Researcher: What are the two sequences?

The target is pyridoxamine 5'-phosphate oxidase from Nitrososphaeria, possibly one domain of it: MNVENFPFENASYINLETYRKNKQGVRTPVWFVSKNDNIYVVTRENTGKVKRIRNNNEVKIAKCDFRGKVKGPWITARAHIIEQESKEILELRNKKYGFKAKLANLFTLTKGNYVVIAIQI

The starting design is a 69-residue minibinder: ESEEEEFEDLRDRFFDLADEYARRARRRGNGSIASAFQILALVVEGQELDPDDPDELRELISAAKRLAQ

Co-folded model of the target and the binder:
Amino acid sequence: MNVENFPFENASYINLETYRKNKQGVRTPVWFVSKNDNIYVVTRENTGKVKRIRNNNEVKIAKCDFRGKVKGPWITARAHIIEQESKEILELRNKKYGFKAKLANLFTLTKGNYVVIAIQI
Amino acid sequence: ESEEEEFEDLRDRFFDLADEYARRARRRGNGSIASAFQILALVVEGQELDPDDPDELRELISAAKRLAQ
């Protein structure tokens, strides 16, 4: 799929809906980067969204603002946790968000290990 | 109100609180405290929090309130 059809190319944030075991949806606004028509989210390993994805890898995503207000259609996708390869994605995140990412990275290092959620539309 | 709605409301209130306390700190000449509130807001914006772990956001709100005193 080429970049012209990728609906998130110019988005700053997405709202990521993941599901509890009882199928209840949980929406979390996230930073993301795009690479080869896939979406990548850097987050802490010990968050609820990572636990939910490990149990159920079907997710929904939509463009949103920084407060999570949805700005586009919800798209169903599949998510996977990448535990071994995060340097390239972290560099892309740092480039996209600039100084904000550098400050957030300092806080993240004090809160445990990070992982990458890979989302394939 | 559901737990997700309560968390979303609390998250929005945190952004308002952090912005107001940063402005107060600047008016009092305390740039270090103003910067601390801005960093806390970036943590919340940067997806470090989740409704299944609400205590982290509650802890951040409490820390912000203590920092404002």
């Amino acid at each position: 799929m080429n970049v012209e059809n990728f609906p998130f190319e110019n988005a700053s944030y997405i709202n990521l809906e993941t599901y509890r075991k009882n199928k209840q949806g949980v929406r979390t606004p996230v930073w993301f980067v795009s690479k080869n028509d896939n979406i990548y989210v850097v987050t802490r390993e010990n968050t609820g969204k990572v636990k939910r994805i490990r149990n159920n890898n079907e997710v929904k995503i939509a463009k949103c603002d920084f407060r999570g207000k949805v700005k586009g259609p919800w798209i169903t996708a599949r998510a996977h946790i990448i535990e071994q390869e995060s340097k390239e994605i972290l560099e892309l995140r740092n480039k996209k968000y600039g100084f904000k990412a550098k400050l957030a990275n300092l806080f993240t290092l004090t809160k445990g290990n990070y992982v990458v959620i890979a989302i394939q539309i | 109100e559901s737990e997700e709605e309560e968390f979303e409301d609390l998250r929005d209130r945190f952004f308002d609180l952090a912005d107001e306390y940063a402005r107060r700190a600047r008016r009092r000449g305390n740039g270090s405290i103003a910067s601390a509130f801005q960093i806390l807001a970036l943590v919340v914006e940067g997806q470090e929090l989740d409704p299944d772990d609400p205590d982290e956001l509650r802890e951040l709100i409490s820390a912000a309130k203590r920092l404002a005193q």

Where do they meet?

Modeller: Every structure and outcome here is a computed prediction, with nothing measured experimentally. Binder helix 1 runs past target R20, P29, F66 and R67. Helix 2 lies against target Y13 and W31 and the stretch from K100 to F107. The binder's following loop is acidic and faces target R20, R44, K49 and R52, while E56 on helix 3 also reaches target R44. Each mutant is compared with the template, the best design so far.

Researcher: What does E8D do in binder helix 1?

Modeller: It is predicted to be harmless, and the template stays. Neither glutamate nor the shorter aspartate keeps a steady contact with the target in this pose.

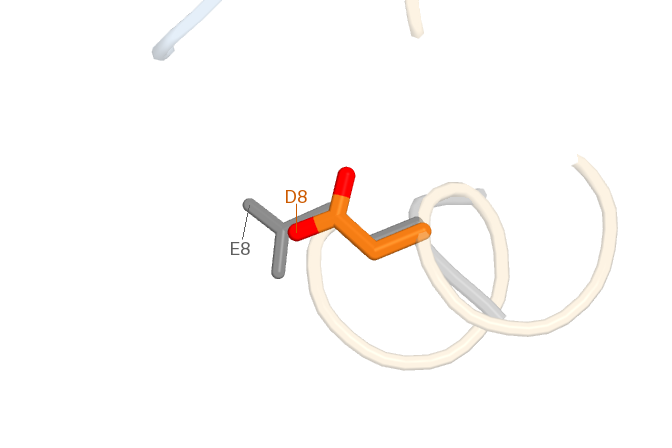
E8D, with the old side chain gray and the new one orange; target residues, blue in close-ups, are too distant to appear here. In every panel, a dashed line is a polar contact in that particular model; some don't hold up in repeat predictions, and the text doesn't count them.

Researcher: And D53L, in the loop?

Modeller: That mutant ranks far lower. D53 has no lasting target contact, yet with leucine the binder cannot be placed reliably. The contacts don't explain this, though a hydrophobic residue may suit the acidic loop poorly.

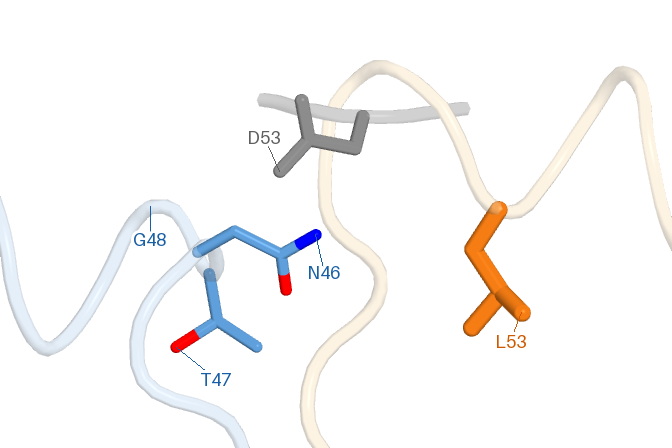
D53L laid onto the earlier pose, near target N46, T47 and G48.

Researcher: What about D52N next door?

Modeller: It is predicted to be very harmful. D52 forms salt bridges with target R20 and R52, and with asparagine the pose becomes uncertain. The side chains are similar in size, which suggests that the negative charge matters.

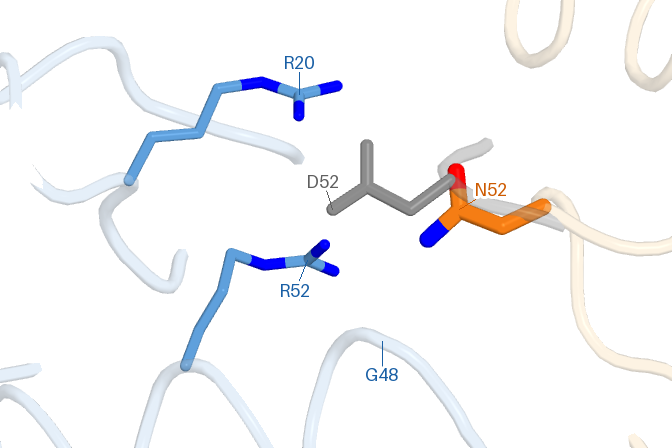
D52N with target R20, G48 and R52.

Researcher: Suppose E45I in helix 2 comes with D50L in the loop?

Modeller: The pair ranks far lower, with no dependable pose. Binder E45 hydrogen-bonds to target Y13 and W31, and D50 pairs with target K49 and R52. Hydrocarbon side chains can do neither job, but the blame cannot be divided between the swaps.

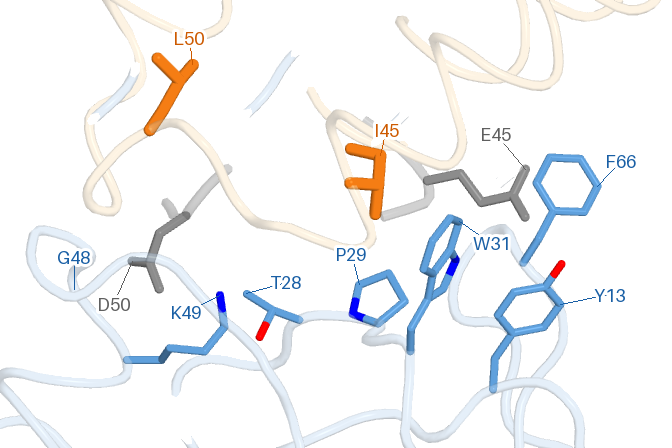
E45I and D50L with target Y13, W31, K49 and F66.

Researcher: How does E4S fare, early in helix 1?

Modeller: It ranks about level, so the template is unchanged. E4 has a salt bridge to target R20 and a hydrogen bond to target Q24, whereas serine only grazes target V26 and R27. The glutamate's contacts appear dispensable.

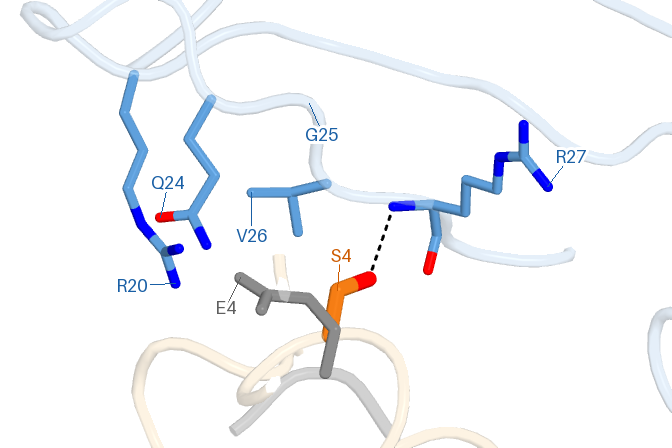
E4S with target R20, Q24, V26 and R27.

Researcher: And E4Q at the same position?

Modeller: This one ranks higher and becomes the template. Glutamine gives up the glutamate's contacts to lie against target R27 and hydrogen-bond to its backbone, while binder E8 gains a salt bridge with that arginine. Serine also removes the charge without benefit, so the gain probably comes from the new contacts.

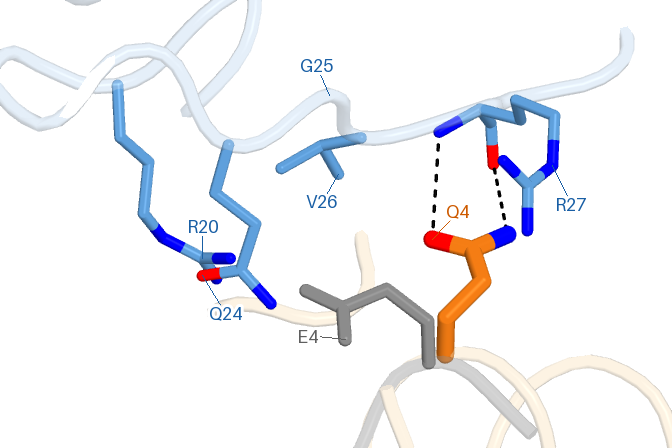
E4Q with target R20, Q24, V26 and R27.

Researcher: What happens with E45V in helix 2?

Modeller: It ranks far lower. Valine nestles against target Y13, P29, V30, W31 and F66, with a backbone bond to V30, but loses the hydrogen bond to target Y13 and the salt bridge to target K100. Binder E8, R11 and D12 lose contacts too. Extra packing apparently cannot replace these polar links.

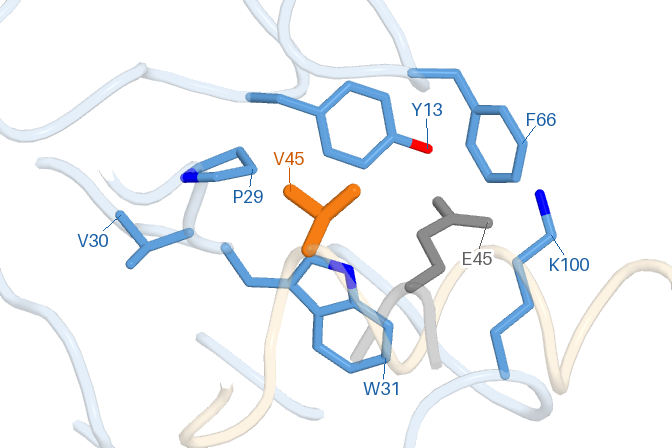
E45V among target Y13, V30, W31, F66 and K100.

Researcher: And E45W together with its neighbour G46P?

Modeller: They are predicted to be very harmful. The binder shifts, tryptophan finds no stable partner, and proline only brushes target P29. Binder R11 and D12 lose hydrogen bonds to target F66 and R67. Tryptophan's bulk or proline's strain on the helix could be responsible.

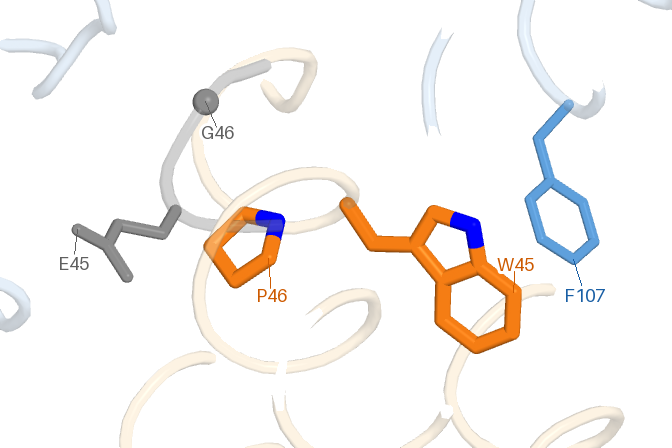
E45W and G46P, with the old binder laid onto the new pose, near target F107.

Researcher: What does E48G do in the loop?

Modeller: It is predicted to be helpful and is carried forward. In the template, binder E48 rests against target V30 and T43, and its backbone hydrogen-bonds to target K49. Glycine keeps only the backbone bond. Perhaps it relieves crowding or lets the loop turn more easily; the contacts alone don't say.

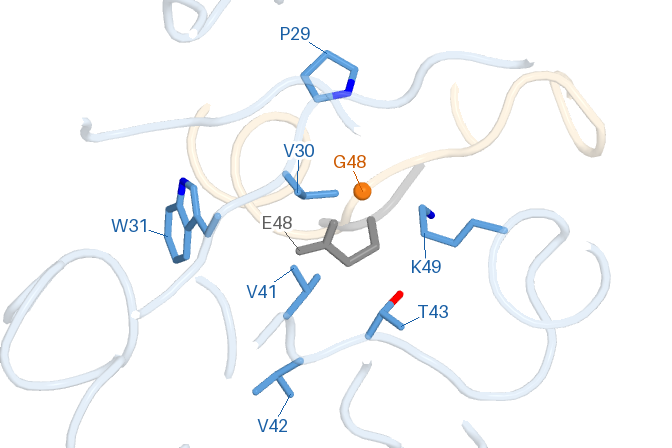
E48G with target V30, T43 and K49.

Researcher: How about I39T in helix 2?

Modeller: The ranking hardly moves, and isoleucine stays. It lies against target F107, while the smaller, more polar threonine just skims target L103 and F107. That packing seems to contribute little.

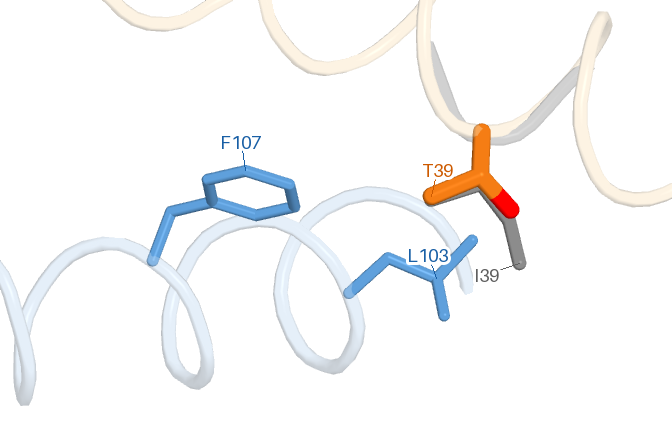
I39T with target L103 and F107.

Researcher: What if helix 1 takes both R11V and D12N?

Modeller: The mutant ranks lower. R11 lies on target P29 and hydrogen-bonds to the backbone of target F66 and R67, all of which valine loses. Asparagine still hydrogen-bonds to target R67 but lacks the aspartate's salt bridge. Either loss could matter.

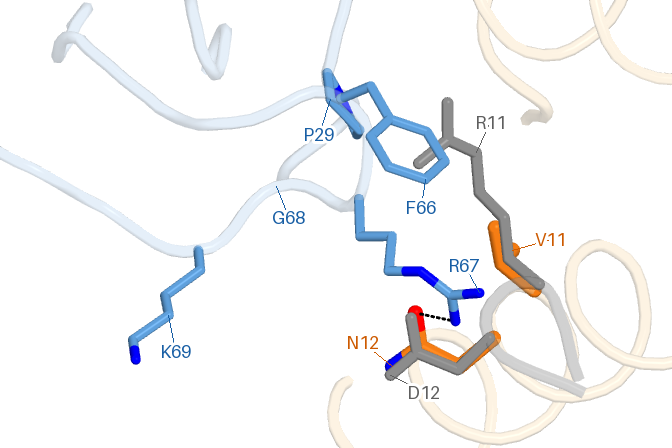
R11V and D12N with target P29, F66 and R67.

Researcher: And D12Q with Q47W, at the end of helix 2?

Modeller: That combination is predicted to be harmful. Glutamine at 12 hydrogen-bonds to target R67 without the charge pairing. At 47, a hydrogen bond to target Y114 gives way to packing against target R44 and T108. Both mutants lacking D12 fall, hinting that its charge is useful, though neither isolates it.

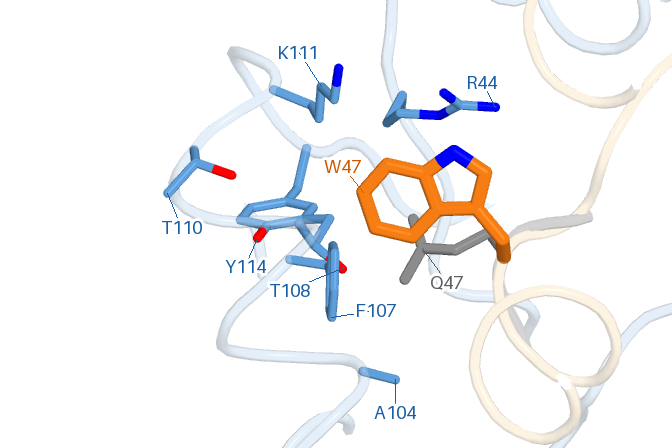
Q47W with target R44, T108 and Y114.

Researcher: What about E3D, near the binder's N-terminus?

Modeller: The prediction is that it's harmless, and the template keeps E3. Either acid forms a salt bridge with target R20, so length seems unimportant here.

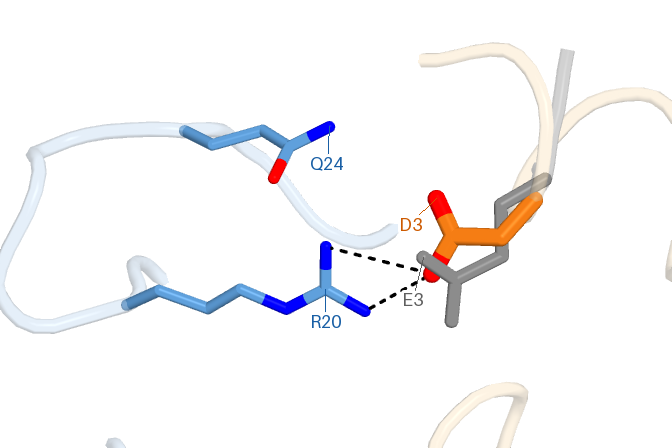
E3D with target R20 and Q24.

Researcher: And D50E in the loop?

Modeller: It ranks lower. Glutamate keeps the salt bridges to target K49 and R52, but its packing moves from target T28 to T47, and binder E45 loses its hydrogen bond to target W31. The longer side chain may nudge the neighbouring interface out of position.

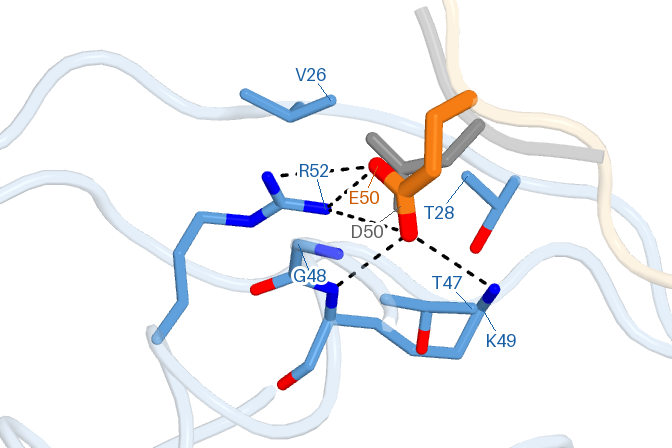
D50E with target T28, T47, G48, K49 and R52.

Researcher: How does L42Q do in helix 2?

Modeller: This swap is predicted to be very harmful. Leucine sits against target K100 and L103, whereas glutamine hydrogen-bonds to K100 and, through its backbone, to target Y13. Binder R11, D12 and E45 all lose hydrogen bonds. Leucine's nonpolar fit probably helps seat both helices.

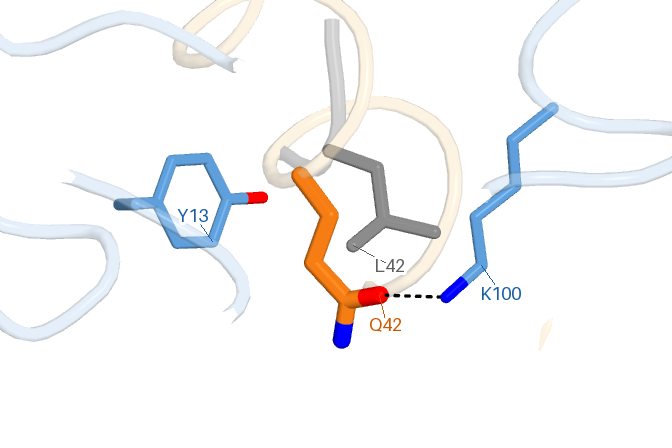
L42Q, with the old binder laid onto the new pose, beside target Y13 and K100.

Researcher: What does E45P give?

Modeller: It ranks lower. Proline touches the same target residues as valine did and makes a backbone bond to target W31, but its side chain cannot hydrogen-bond to target Y13 or W31. Binder R11 and D12 again lose contacts. The glutamate's polar tip may help set the binder's orientation.

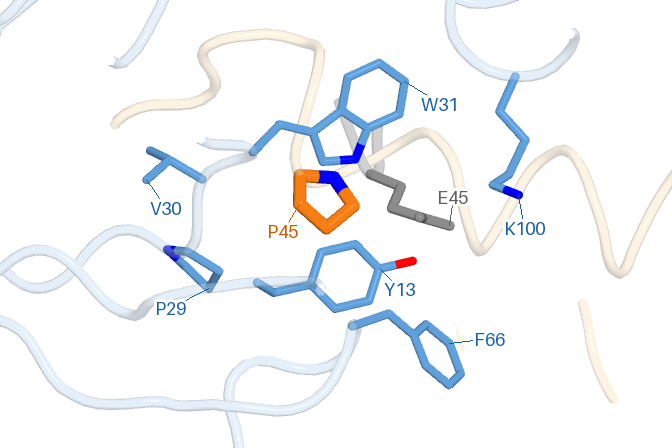
E45P among target Y13, P29, V30, W31 and F66.

Researcher: Suppose G46K in helix 2 is paired with D53E in the loop?

Modeller: The pair ranks higher and becomes the template. Glycine scarcely reaches target W31, whereas lysine extends along target W31, R93 and A104, hydrogen-bonding to target N105 and the A104 backbone despite the like charge of R93 nearby. Where D53 had no steady partner, glutamate forms a salt bridge with target R44 and hydrogen-bonds to target T47 and the backbone of target G48. Both swaps add reach and contacts, so neither can take sole credit.

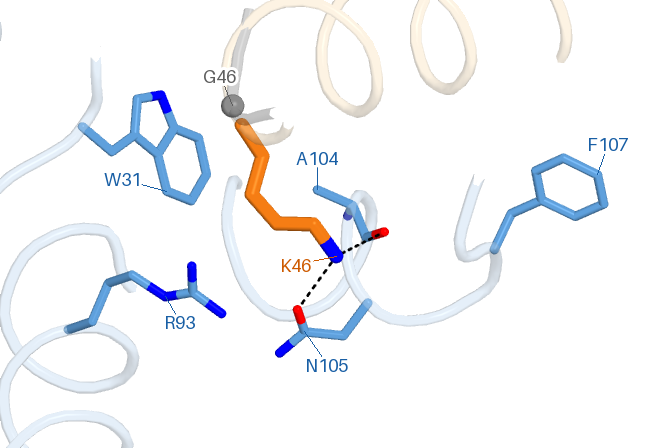
G46K with target W31, R93, A104 and N105.

Researcher: What about F15M in helix 1?

Modeller: It is predicted to be harmful. Phenylalanine lies against target F66 and R67, while methionine keeps only F66, and binder E8 and R11 lose contacts. A flat ring probably supports this patch better than a flexible chain.

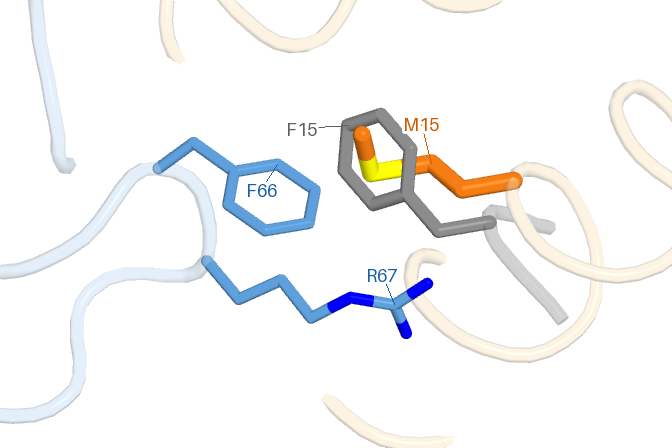
F15M with target F66 and R67.

Researcher: And E45Y with E56N, in helices 2 and 3?

Modeller: That mutant ranks far lower. Tyrosine packs broadly and hydrogen-bonds to the backbone of target D65 and F66, in place of the bonds to target Y13 and W31. Asparagine loses the salt bridge to target R44, and binder D12 loses its hold on target R67. The result resembles other swaps at 45, but E56N may contribute.

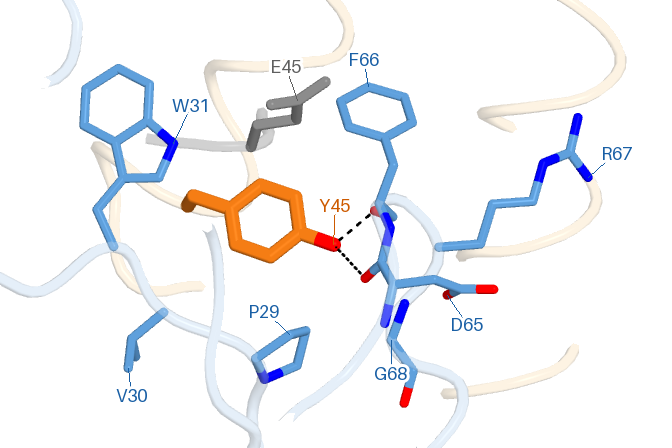
E45Y with target W31, D65, F66 and R67.

Researcher: Which design comes out best overall?

Modeller: The one carrying E4Q, G46K, E48G and D53E. It ranks far higher than the start, and its interface is predicted with confidence.

Its sequence is: ESEQEEFEDLRDRFFDLADEYARRARRRGNGSIASAFQILALVVEKQGLDPDEPDELRELISAAKRLAQ

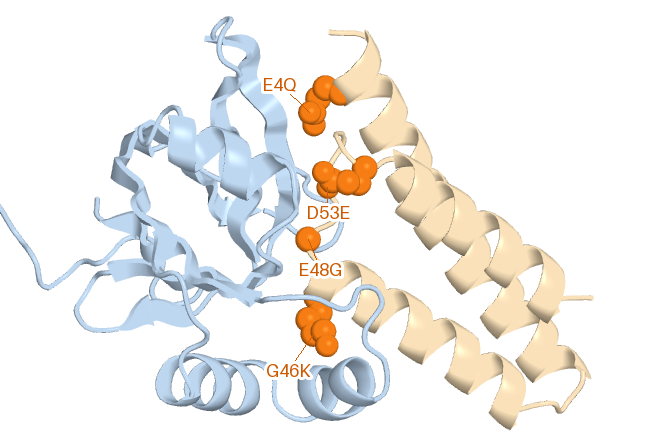
The final complex, with the target pale blue, the binder pale orange and side chains that differ from the start as orange spheres.

Researcher: So what does this target want from a binder?

Modeller: The predictions favor an acidic loop facing target R20, R44, K49 and R52. That means the short aspartate at binder position 50 and a negative charge at 52, with glycine at 48. Glutamate at 53 and lysine at 46 are favored as a pair, each reaching well onto the target.

On helix 2, they favor leucine at 42 against target K100 and L103, and glutamate at 45 to hydrogen-bond with target Y13 and W31. On helix 1, they favor glutamine at 4 beside target R27 and phenylalanine at 15 against target F66 and R67. Binder R11 and D12 look worth keeping, though that evidence comes from combined swaps. Positions 3 and 39 tolerate modest changes, as position 8 does before it pairs with target R27.

The predictions argue against neutralizing the loop's acids at 50, 52 and 53, making 42 polar, or putting hydrophobic residues at 45. Although aromatic target residues surround that position, every mutant replacing its glutamate ranks lower.